Our target is the photosystem II reaction center Psb28 protein from Prochlorococcus marinus.

Here is its sequence: MTANKTAKIQFYEGTDEPVVPEIRLTRSKDGTSGQALFQFEKPQALSSITDGEITGMRMIDAEGEILTREVKVKFVDGEPIFLEAVYIWKSTSDFDRFMRFANSYAKSNGLGYSEKK

And here is the antibody Fv we start from: VH: QVQLVQSGAEVKKPGASVKVSCKGSGYILYLRSIHWVRQAPGQRLEWIGEINPFRDTEYYNQKFKGRVTLTVDISASTAYMELSSLRSEDTAVYYCAREQPLRLLFYAIAVWGQGTLVTVSS VL: DVVMTQSPLSLPVTPGEPASISCRSSQSLLGPNGYLALNWYLQKPGQSPQLLIYGGSIRASGVPDRFSGSGSGTDFTLKISRVEAEDVGVYYCMQSVQRPFTFGQGTKVEIK

Predicted starting complex, target first:
């Protein structure tokens, strides 16, 4: 069975982003609100700038998609090197939905975090 | 390179300042938090602070209350810790260390520099 | 500040025998991601600390399976099933649930 990416991230509709981001959670004590900060180093979306700006990030899995429009490109020495996205949840239900995406995304990338150069 | 290379040992008098450098590679020092930790002779490890220039965040252990300044020179791939108003009890080995994403949503301090001995003597 | 207390502080062992190190925290180390914010480090003589266990129980890459971590909430244990000569050094637990991050006193493991 090929490794099916049932969970993926897109900055352009239909184009999967292969770079796995660093993700940091901030959550209230009661767990009802918080945010996920995504940090991409040299994502493929930044090298494929074609018709316009990146205006959002889609988190796609078998349950559908989660969209955030809080996306910022960061330049270093005049080049677009980093991309930051923020997803905010305001309910336990939204947090649980996000965590199901995050777990599926991790599986789709084969425990995707390892130290890279 | 995954290695952090620190500047050499320093001998200082009380009241002086010391600036320890920590060189990494590429943009890793910009993206990931760099931590500073010290170890006085025979003592436990002690966290000094953390800097993340990408997030524009700095956190300091209150024990050092204004004596520590953390900076990163992105173009030189070098982090710095400056400790001022040195006292004899500041004699220690100073380490820089980098967070590493070990699992999705989990970071831990995992990559350490070789350490820099700072000796404060009158 | 979260207080981390290790025991024993000195642990002489015979090669091939098991070793067990305890770490207790003054408050829960459960983080928002569902992992315990408890790491174990080994500092071999003359070297920098190296990560052994993160998340309370997960071995870092390259760490032999004779090392295991366990625990919950505030009580944690590092076990070495069969101590080898290269395992000598000082073992530290560290919490990262809140700043400042704090370490235990260290447990010096040596061959007797």
């Amino acid at each position: 069975m090929t490794a099916n990416k049932t969970a993926k991230i897109q900055f352009y509709e239909g184009t999967d982003e292969p770079v796995v981001p660093e993700i940091r959670l901030t959550r209230s004590k009661d767990g009802t609100s918080g945010q996920a900060l995504f940090q991409f180093e040299k994502p493929q979306a930044l090298s494929s700038i074609t018709d316009g700006e990146i205006t959002g990030m889609r988190m796609i899995d078998a349950e559908g998609e989660i969209l955030t429009r809080e996306v910022k490109v960061k330049f270093v020495d005049g080049e677009p090197i980093f991309l930051e996205a923020v997803y905010i949840w305001k309910s336990t239900s939204d947090f649980d939905r996000f965590m199901r995406f995050a777990n599926s995304y991790a599986k789709s990338n084969g425990l995707g975090y390892s130290e890279k150069k | 390179q995954v290695q952090l290379v620190q500047s050499g040992a320093e001998v200082k008098k009380p009241g002086a300042s010391v600036k320890v450098s920590c060189k990494g590679s590429g943009y890793i020092l910009y993206l990931r938090s760099i931590h500073w930790v010290r170890q006085a002779p025979g003592q436990r490890l002690e966290w000094i602070g953390e800097i993340n220039p990408f997030r524009d965040t700095e956190y300091y252990n209150q024990k050092f209350k204004g004596r520590v300044t953390l900076t990163v020179d992105i173009s030189a791939s070098t982090a710095y810790m400056e400790l001022s108003s040195l006292r004899s009890e500041d004699t220690a080995v100073y380490y820089c260390a980098r967070e590493q994403p070990l699992r999705l949503l989990f970071y831990a301090i995992a990559v350490w520099g070789q350490g820099t001995l700072v000796t404060v003597s009158s | 500040d979260v207080v981390m207390t290790q025991s024993p502080l000195s642990l002489p062992v015979t090669p091939g025998e098991p070793a067990s190190i305890s770490c207790r925290s003054s408050q829960s180390l459960l983080g928002p991601n569902g992992y315990l914010a408890l790491n174990w480090y080994l500092q071999k003589p003359g070297q920098s600390p190296q990560l052994l266990i993160y998340g309370g129980s997960i071995r870092a890459s390259g760490v032999p399976d004779r090392f295991s971590g366990s625990g919950s909430g505030t009580d944690f244990t590092l076990k070495i099933s069969r101590v080898e000569a290269e395992d000598v050094g000082v073992y530290y637990c560290m919490q990262s649930v809140q700043r400042p991050f704090t370490f235990g006193q260290g447990t010096k493991v040596e061959i007797k």

Every structure I describe, and every gain, loss or tie in binding, is a computed estimate rather than a measurement.

We begin with H:Tyr107→Val. Numbering is sequential along each chain; H: and L: mark the heavy and light chains, and unprefixed residues are the target's. This CDR-H3 tyrosine lies against Glu22 and Arg24 and hydrogen-bonds to the backbone of Ile23. Introducing valine decreases the predicted affinity, so the starting design remains our best so far, the incumbent. The variant cannot be placed reliably, but valine probably lacks both the reach and the hydroxyl this site uses.

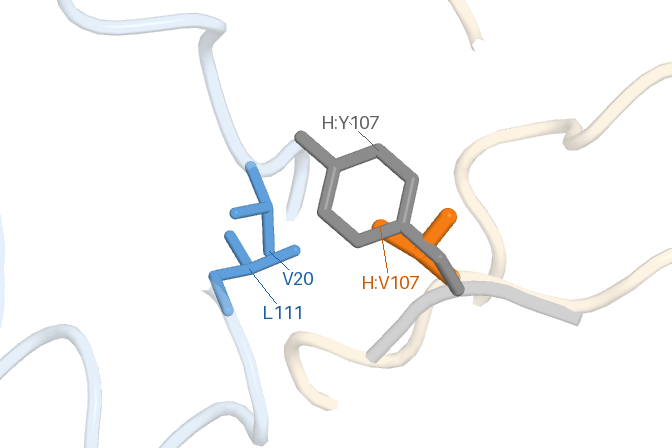
H:Tyr107→Val with Val20 and Leu111, the old binder overlaid on the new pose; old side chains are gray, new ones orange and target residues blue. Each close-up shows one of several predicted models, with close polar atoms joined by dashes; a bond that most other predictions lack is treated as absent in the text.

Step two pairs H:Leu31→Ile with H:Leu104→Asp. The first leucine, in CDR-H1, touches Glu22, Gln39 and Phe82; the second, in CDR-H3, touches Ile23 and the helix residues Tyr105 and Ala106. If we introduce both, we see looser predicted binding and no dependable structure. I suspect the cost of burying a charge on a hydrophobic surface, though either mutation could contribute.

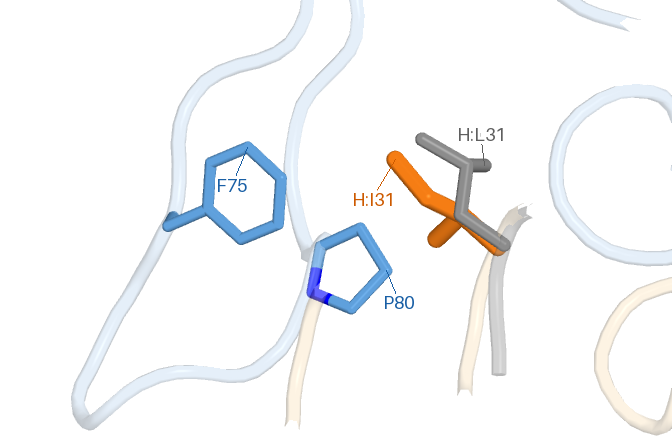
H:Leu31→Ile with Phe75 and Pro80, the old binder overlaid on the new pose.

Next come H:Ile28→Gln and H:Pro101→Tyr. The CDR-H1 isoleucine has no lasting contact, while the CDR-H3 proline rests on Glu22. Relative to the incumbent, the pair weakens the modelled association. The ring may be too bulky, but with the pose uncertain, that is a guess.

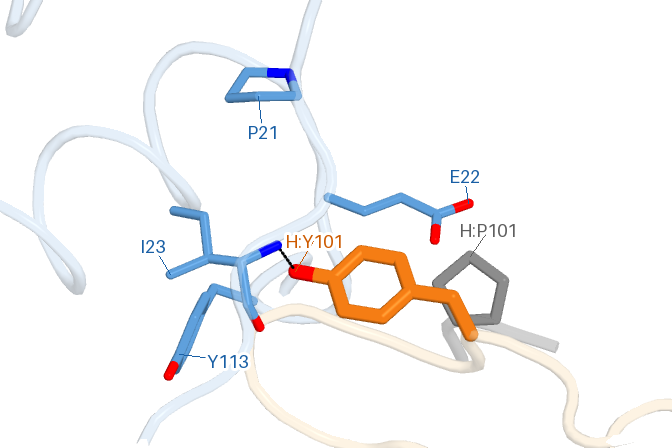
H:Pro101→Tyr with Pro21, Glu22, Ile23 and Tyr113.

Now take H:Arg32→Tyr with H:Leu105→Asp. The arginine, in CDR-H1, forms a salt bridge with Glu22, and the leucine, in CDR-H3, sits among Ile23, Leu25 and Met99. The predicted effect is unfavorable for binding. No clear pose emerges, and either removing the bridge or putting a carboxylate among nonpolar side chains could be responsible.

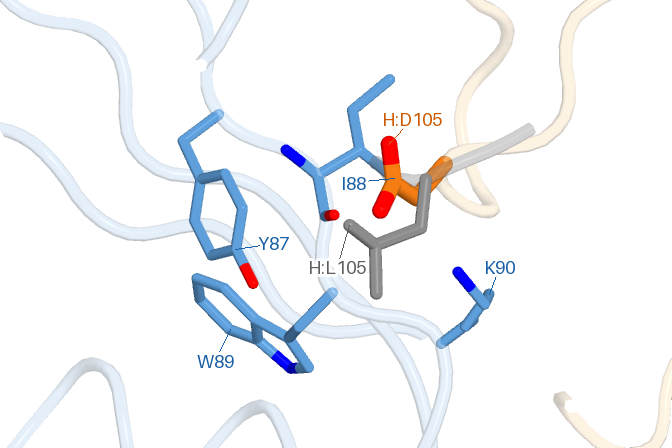
H:Leu105→Asp with Tyr87, Ile88, Trp89 and Lys90, the old binder overlaid on the new pose.

Step five is H:Arg55→Leu, in CDR-H2. This arginine touches Leu37, Gln39 and the similarly charged Arg24. Introducing leucine leaves the predicted affinity about the same, and the incumbent stays. We have no trustworthy geometry here; perhaps relief from repulsion offsets the loss of useful contact.

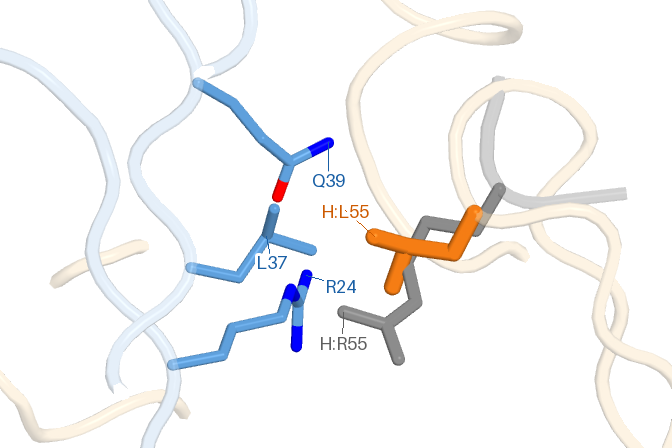
H:Arg55→Leu with Arg24, Leu37 and Gln39.

What about H:Pro101→Ile, replacing the proline on Glu22? If we introduce it, predicted binding holds steady, so we keep proline. The isoleucine touches Glu22, Tyr113 and Ser114, and the loop gains backbone hydrogen bonds to Ser114. Meanwhile, H:Tyr27 leaves Ile81 and Phe82, and H:Leu31 leaves Glu22. Gains in one loop may be cancelled by losses in another.

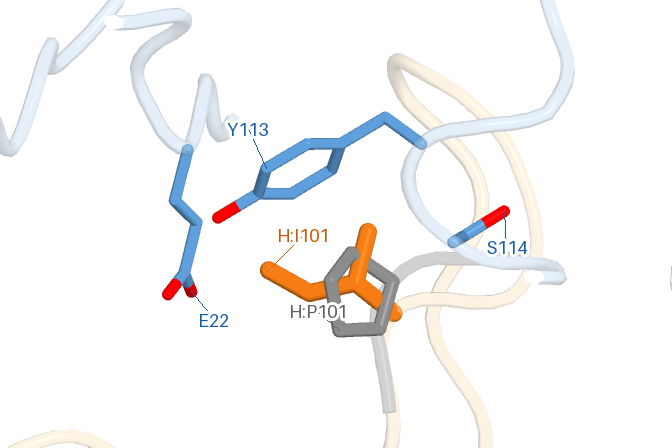
H:Pro101→Ile with Glu22, Tyr113 and Ser114.

Step seven combines H:Phe54→Trp with H:Leu105→Asp. The CDR-H2 phenylalanine contacts Gln39, Lys74, Phe82 and Glu84, with a backbone hydrogen bond to Lys74; the leucine covers Ile23, Leu25 and Met99. Relative to the incumbent, the computed association weakens, and the pose is unresolved. Aspartate is again a plausible cause, which leaves us unable to judge the tryptophan.

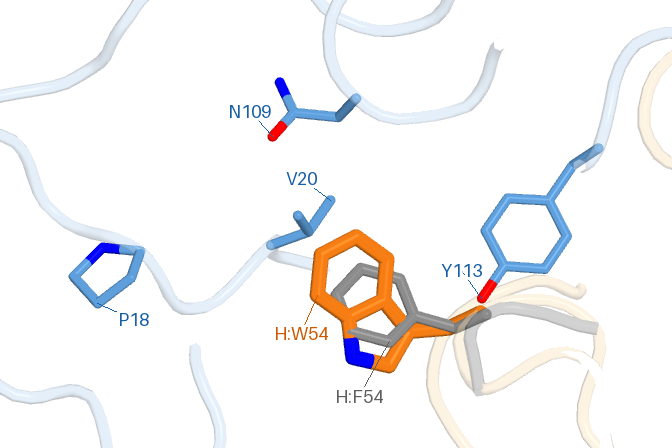
H:Phe54→Trp with Pro18, Val20, Asn109 and Tyr113, the old binder overlaid on the new pose.

Then we have H:Tyr30→Arg, H:Arg32→Tyr and H:Leu105→Asp. The CDR-H1 tyrosine leans on Phe82, the arginine pairs with Glu22, and the leucine occupies its nonpolar patch. The effect on predicted binding is unfavorable, with no reliable structure. The mutations shared with step four could suffice to explain that, so we learn little about H:30.

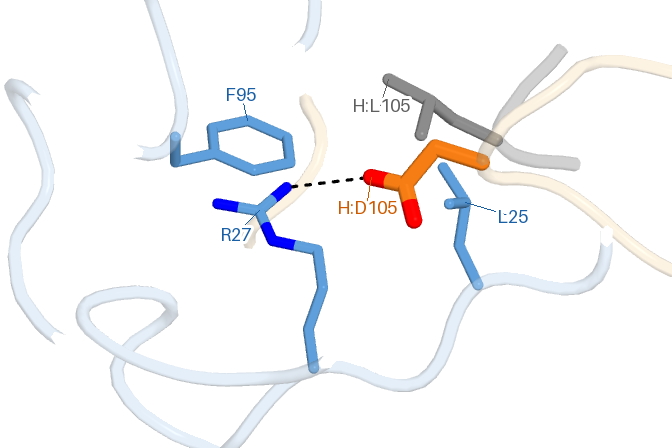
H:Leu105→Asp with Leu25, Arg27 and Phe95, the old binder overlaid on the new pose.

Step nine brings together H:Leu31→Ile, H:Leu104→Asp and H:Tyr107→Phe. The leucines lie by Phe82 and Tyr105 respectively, and the tyrosine bonds to the Ile23 backbone. Introducing these mutations decreases the expected affinity, and the placement is doubtful. Phenylalanine lacks the hydrogen-bonding hydroxyl, but the other two mutations already did poorly without it.

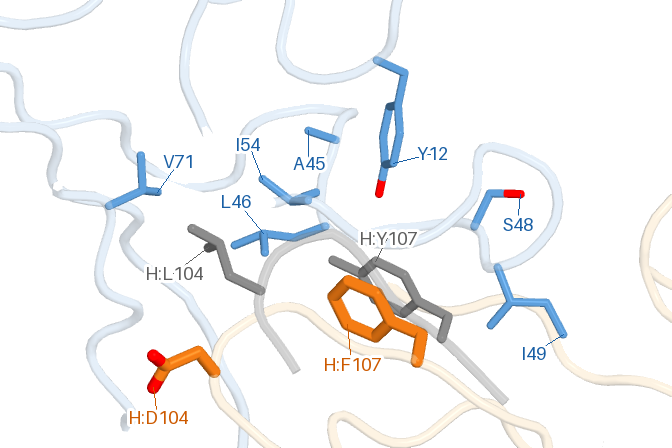
H:Tyr107→Phe and H:Leu104→Asp with target residues including Tyr12, Leu46, Ile49 and Val71, the old binder overlaid on the new pose.

Now consider H:Phe54→Leu, replacing the ring that meets Gln39, Lys74, Phe82 and Glu84. If we introduce it, we see tighter predicted binding, and this becomes the incumbent. Leucine keeps Gln39, Lys74 and the backbone hydrogen bond but gives up Phe82 and Glu84, while H:Leu104 loses Tyr105. A smaller side chain may fit more comfortably, though the contacts alone don't explain the gain.

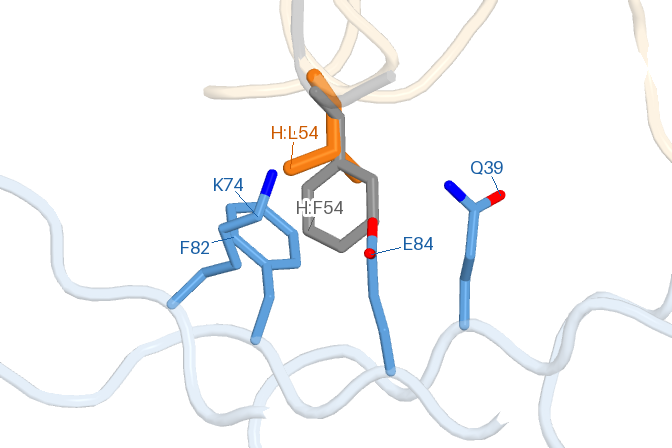
H:Phe54→Leu with Gln39, Lys74, Phe82 and Glu84.

On that background come H:Leu31→Ile, H:Arg55→Glu and H:Pro101→Arg. The leucine touches Glu22, Gln39 and Phe82, the arginine Arg24 and Leu37, and the proline Glu22. Relative to the incumbent, the trio greatly strengthens the predicted association, and all three carry forward.

The pose shifts. H:Arg101 forms a salt bridge with Glu22 and hydrogen-bonds to the Pro21 backbone. H:Glu55 rests on Leu37, and H:Ile31 keeps Glu22 and Phe82. Elsewhere, H:Tyr107 gains a hydrogen bond to Glu22, and H:Leu104 reaches Ala102 and Tyr105. Moving positive charge away from Arg24 and toward Glu22 is a likely explanation, but we cannot credit any one mutation.

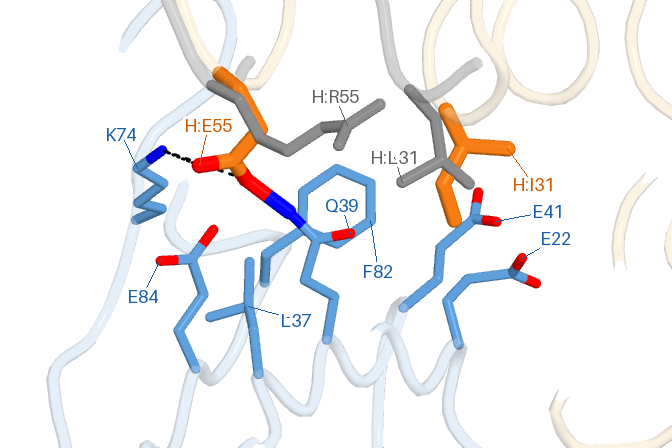
H:Leu31→Ile and H:Arg55→Glu with target residues including Glu22, Leu37, Gln39 and Phe82.

Step twelve is H:Arg32→Lys, H:Glu55→Ile and H:Arg101→Asn. Both arginines bridge to Glu22, and the glutamate touches Leu37. The computed effect is strongly unfavorable for binding, and no convincing pose appears. Asparagine has no charge and lysine offers fewer hydrogen bonds than arginine, so the hold on Glu22 probably suffers.

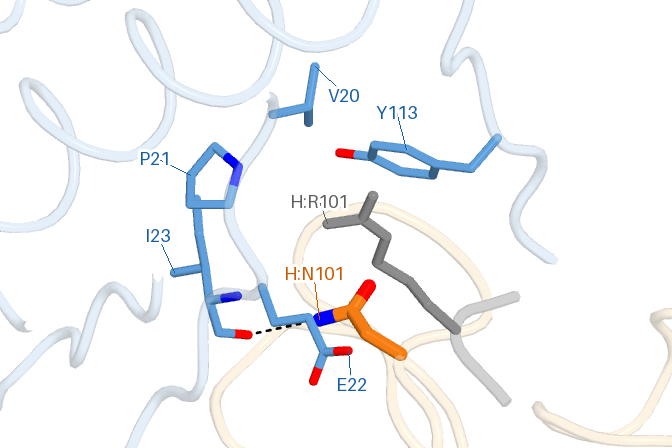
H:Arg101→Asn with Val20, Pro21, Glu22, Ile23 and Tyr113.

Next, H:Arg101→His comes with L:Asn33→Val. The arginine engages Pro21 and Glu22, while the CDR-L1 asparagine only grazes Leu25 and Met99. Introducing the pair decreases the predicted affinity. In a shifted pose, valine meets Met99, and histidine touches Glu22 without the salt bridge or the bond to Pro21. H:Leu104 also loses Ala102 and Tyr105. A shorter, mostly neutral histidine seems a poor substitute, although it is not tested alone.

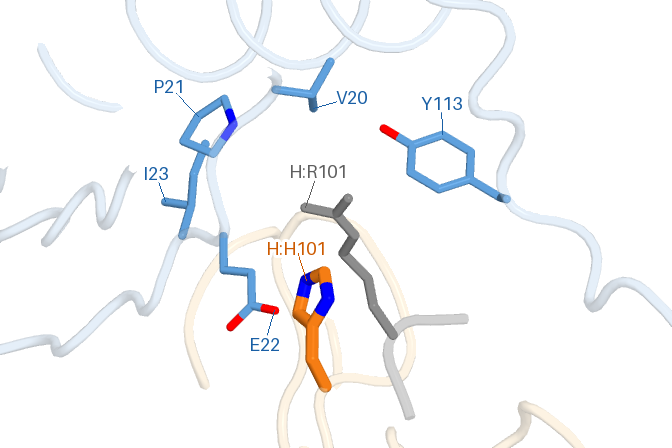
H:Arg101→His with Val20, Pro21, Glu22, Ile23 and Tyr113.

Step fourteen joins H:Ile28→Ser with L:Pro32→Leu. The isoleucine has no stable partner, and the CDR-L1 proline touches Arg27. If we introduce both, we see tighter modelled binding, and we have a new incumbent. The leucine spreads across Leu25, Thr26, Arg27, Trp89 and Phe95, whereas the serine merely brushes Glu41. Covering that largely hydrophobic patch plausibly helps, though the serine may contribute too.

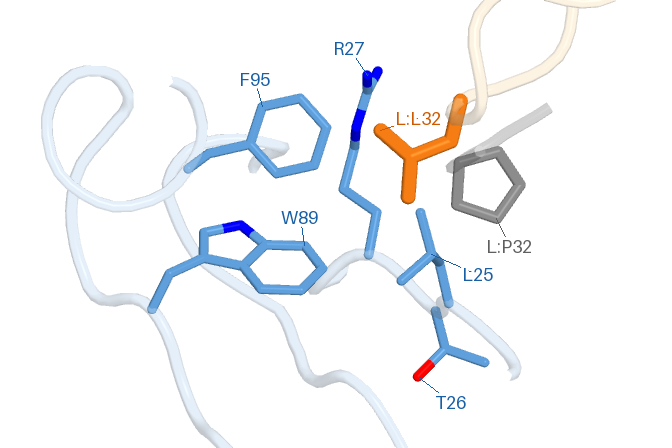
L:Pro32→Leu with Leu25, Thr26, Arg27, Trp89 and Phe95.

Now we take H:Glu55→Leu, H:Arg101→Met and L:Ile58→Val. In this incumbent, the glutamate touches Leu37, hydrogen-bonds to Gln39 and lies near the like-charged Glu84. The arginine holds Pro21 and Glu22, and the CDR-L2 isoleucine makes no persistent contact. Relative to the incumbent, the predicted association weakens sharply.

Leucine meets Arg24 and Leu37, methionine Glu22, and valine Tyr113. But the polar bonds of the old residues are gone, as is the backbone bond from H:Leu54 to Lys74. Nonpolar contact apparently cannot make up for them.

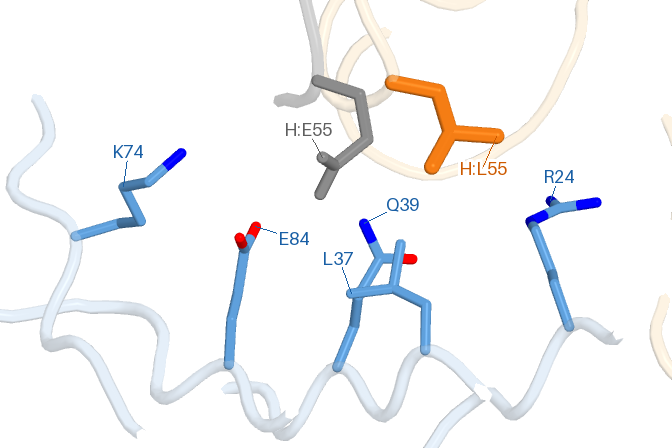
H:Glu55→Leu with Arg24, Leu37, Gln39, Lys74 and Glu84.

Step sixteen pairs H:Tyr27→Val with H:Glu55→Gln. The CDR-H1 tyrosine by now has no consistent contact, and the glutamate touches Leu37 and bonds to Gln39 near Glu84. The predicted effect is slightly favorable for binding, and both are kept. Valine likewise finds no steady partner, while glutamine gives up Leu37 but retains the Gln39 bond. Removing a negative charge near Glu84 may help, though the two mutations are not separated.

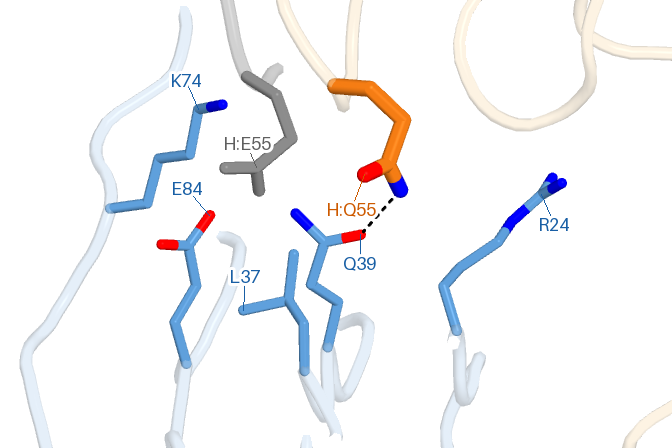
H:Glu55→Gln with Arg24, Leu37, Gln39, Lys74 and Glu84.

That incumbent is our best design overall, predicted to bind far better than the start, with a confidently modelled interface. It carries H:Tyr27→Val, H:Ile28→Ser, H:Leu31→Ile, H:Phe54→Leu, H:Arg55→Gln, H:Pro101→Arg and L:Pro32→Leu.

Here is its sequence: VH: QVQLVQSGAEVKKPGASVKVSCKGSGVSLYIRSIHWVRQAPGQRLEWIGEINPLQDTEYYNQKFKGRVTLTVDISASTAYMELSSLRSEDTAVYYCAREQRLRLLFYAIAVWGQGTLVTVSS VL: DVVMTQSPLSLPVTPGEPASISCRSSQSLLGLNGYLALNWYLQKPGQSPQLLIYGGSIRASGVPDRFSGSGSGTDFTLKISRVEAEDVGVYYCMQSVQRPFTFGQGTKVEIK

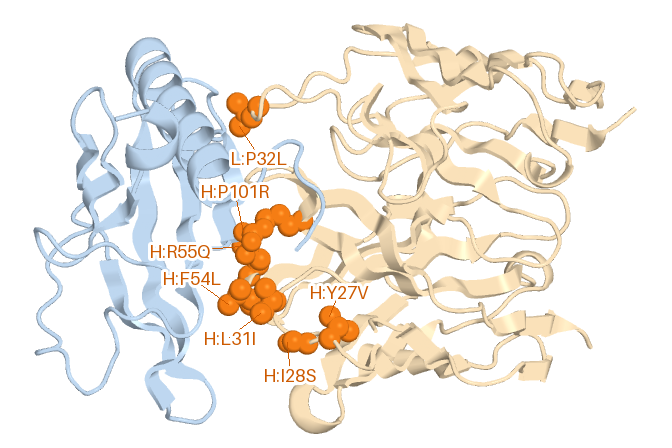
The whole final complex, with the target pale blue, the binder pale orange and side chains that differ from the start as orange spheres.

So what does this target want? The predictions favor a polar center built around Glu22: arginines at H:32 and H:101 to pair with it, and tyrosine at H:107 to bond to it and to the Ile23 backbone. Nearby, H:Glu99 pairs with Arg24 and H:Arg103 bonds to the Gly112 backbone, though neither is varied here.

Around that center, they favor hydrophobic side chains: leucines at H:104 and H:105 against Ile23 and the helical surface, leucine at L:32 toward Trp89 and Phe95, and H:Tyr30, H:Ile31 and H:Leu54 around Phe82. At H:55, they lean toward a neutral hydrogen-bonding partner for Gln39.

They argue against aspartate at H:104 or H:105, valine at H:107, and giving up either arginine at Glu22. Only the preferences for leucine over phenylalanine at H:54 and tyrosine over valine at H:107 rest on single mutations; the rest we infer from combinations and modelled contacts.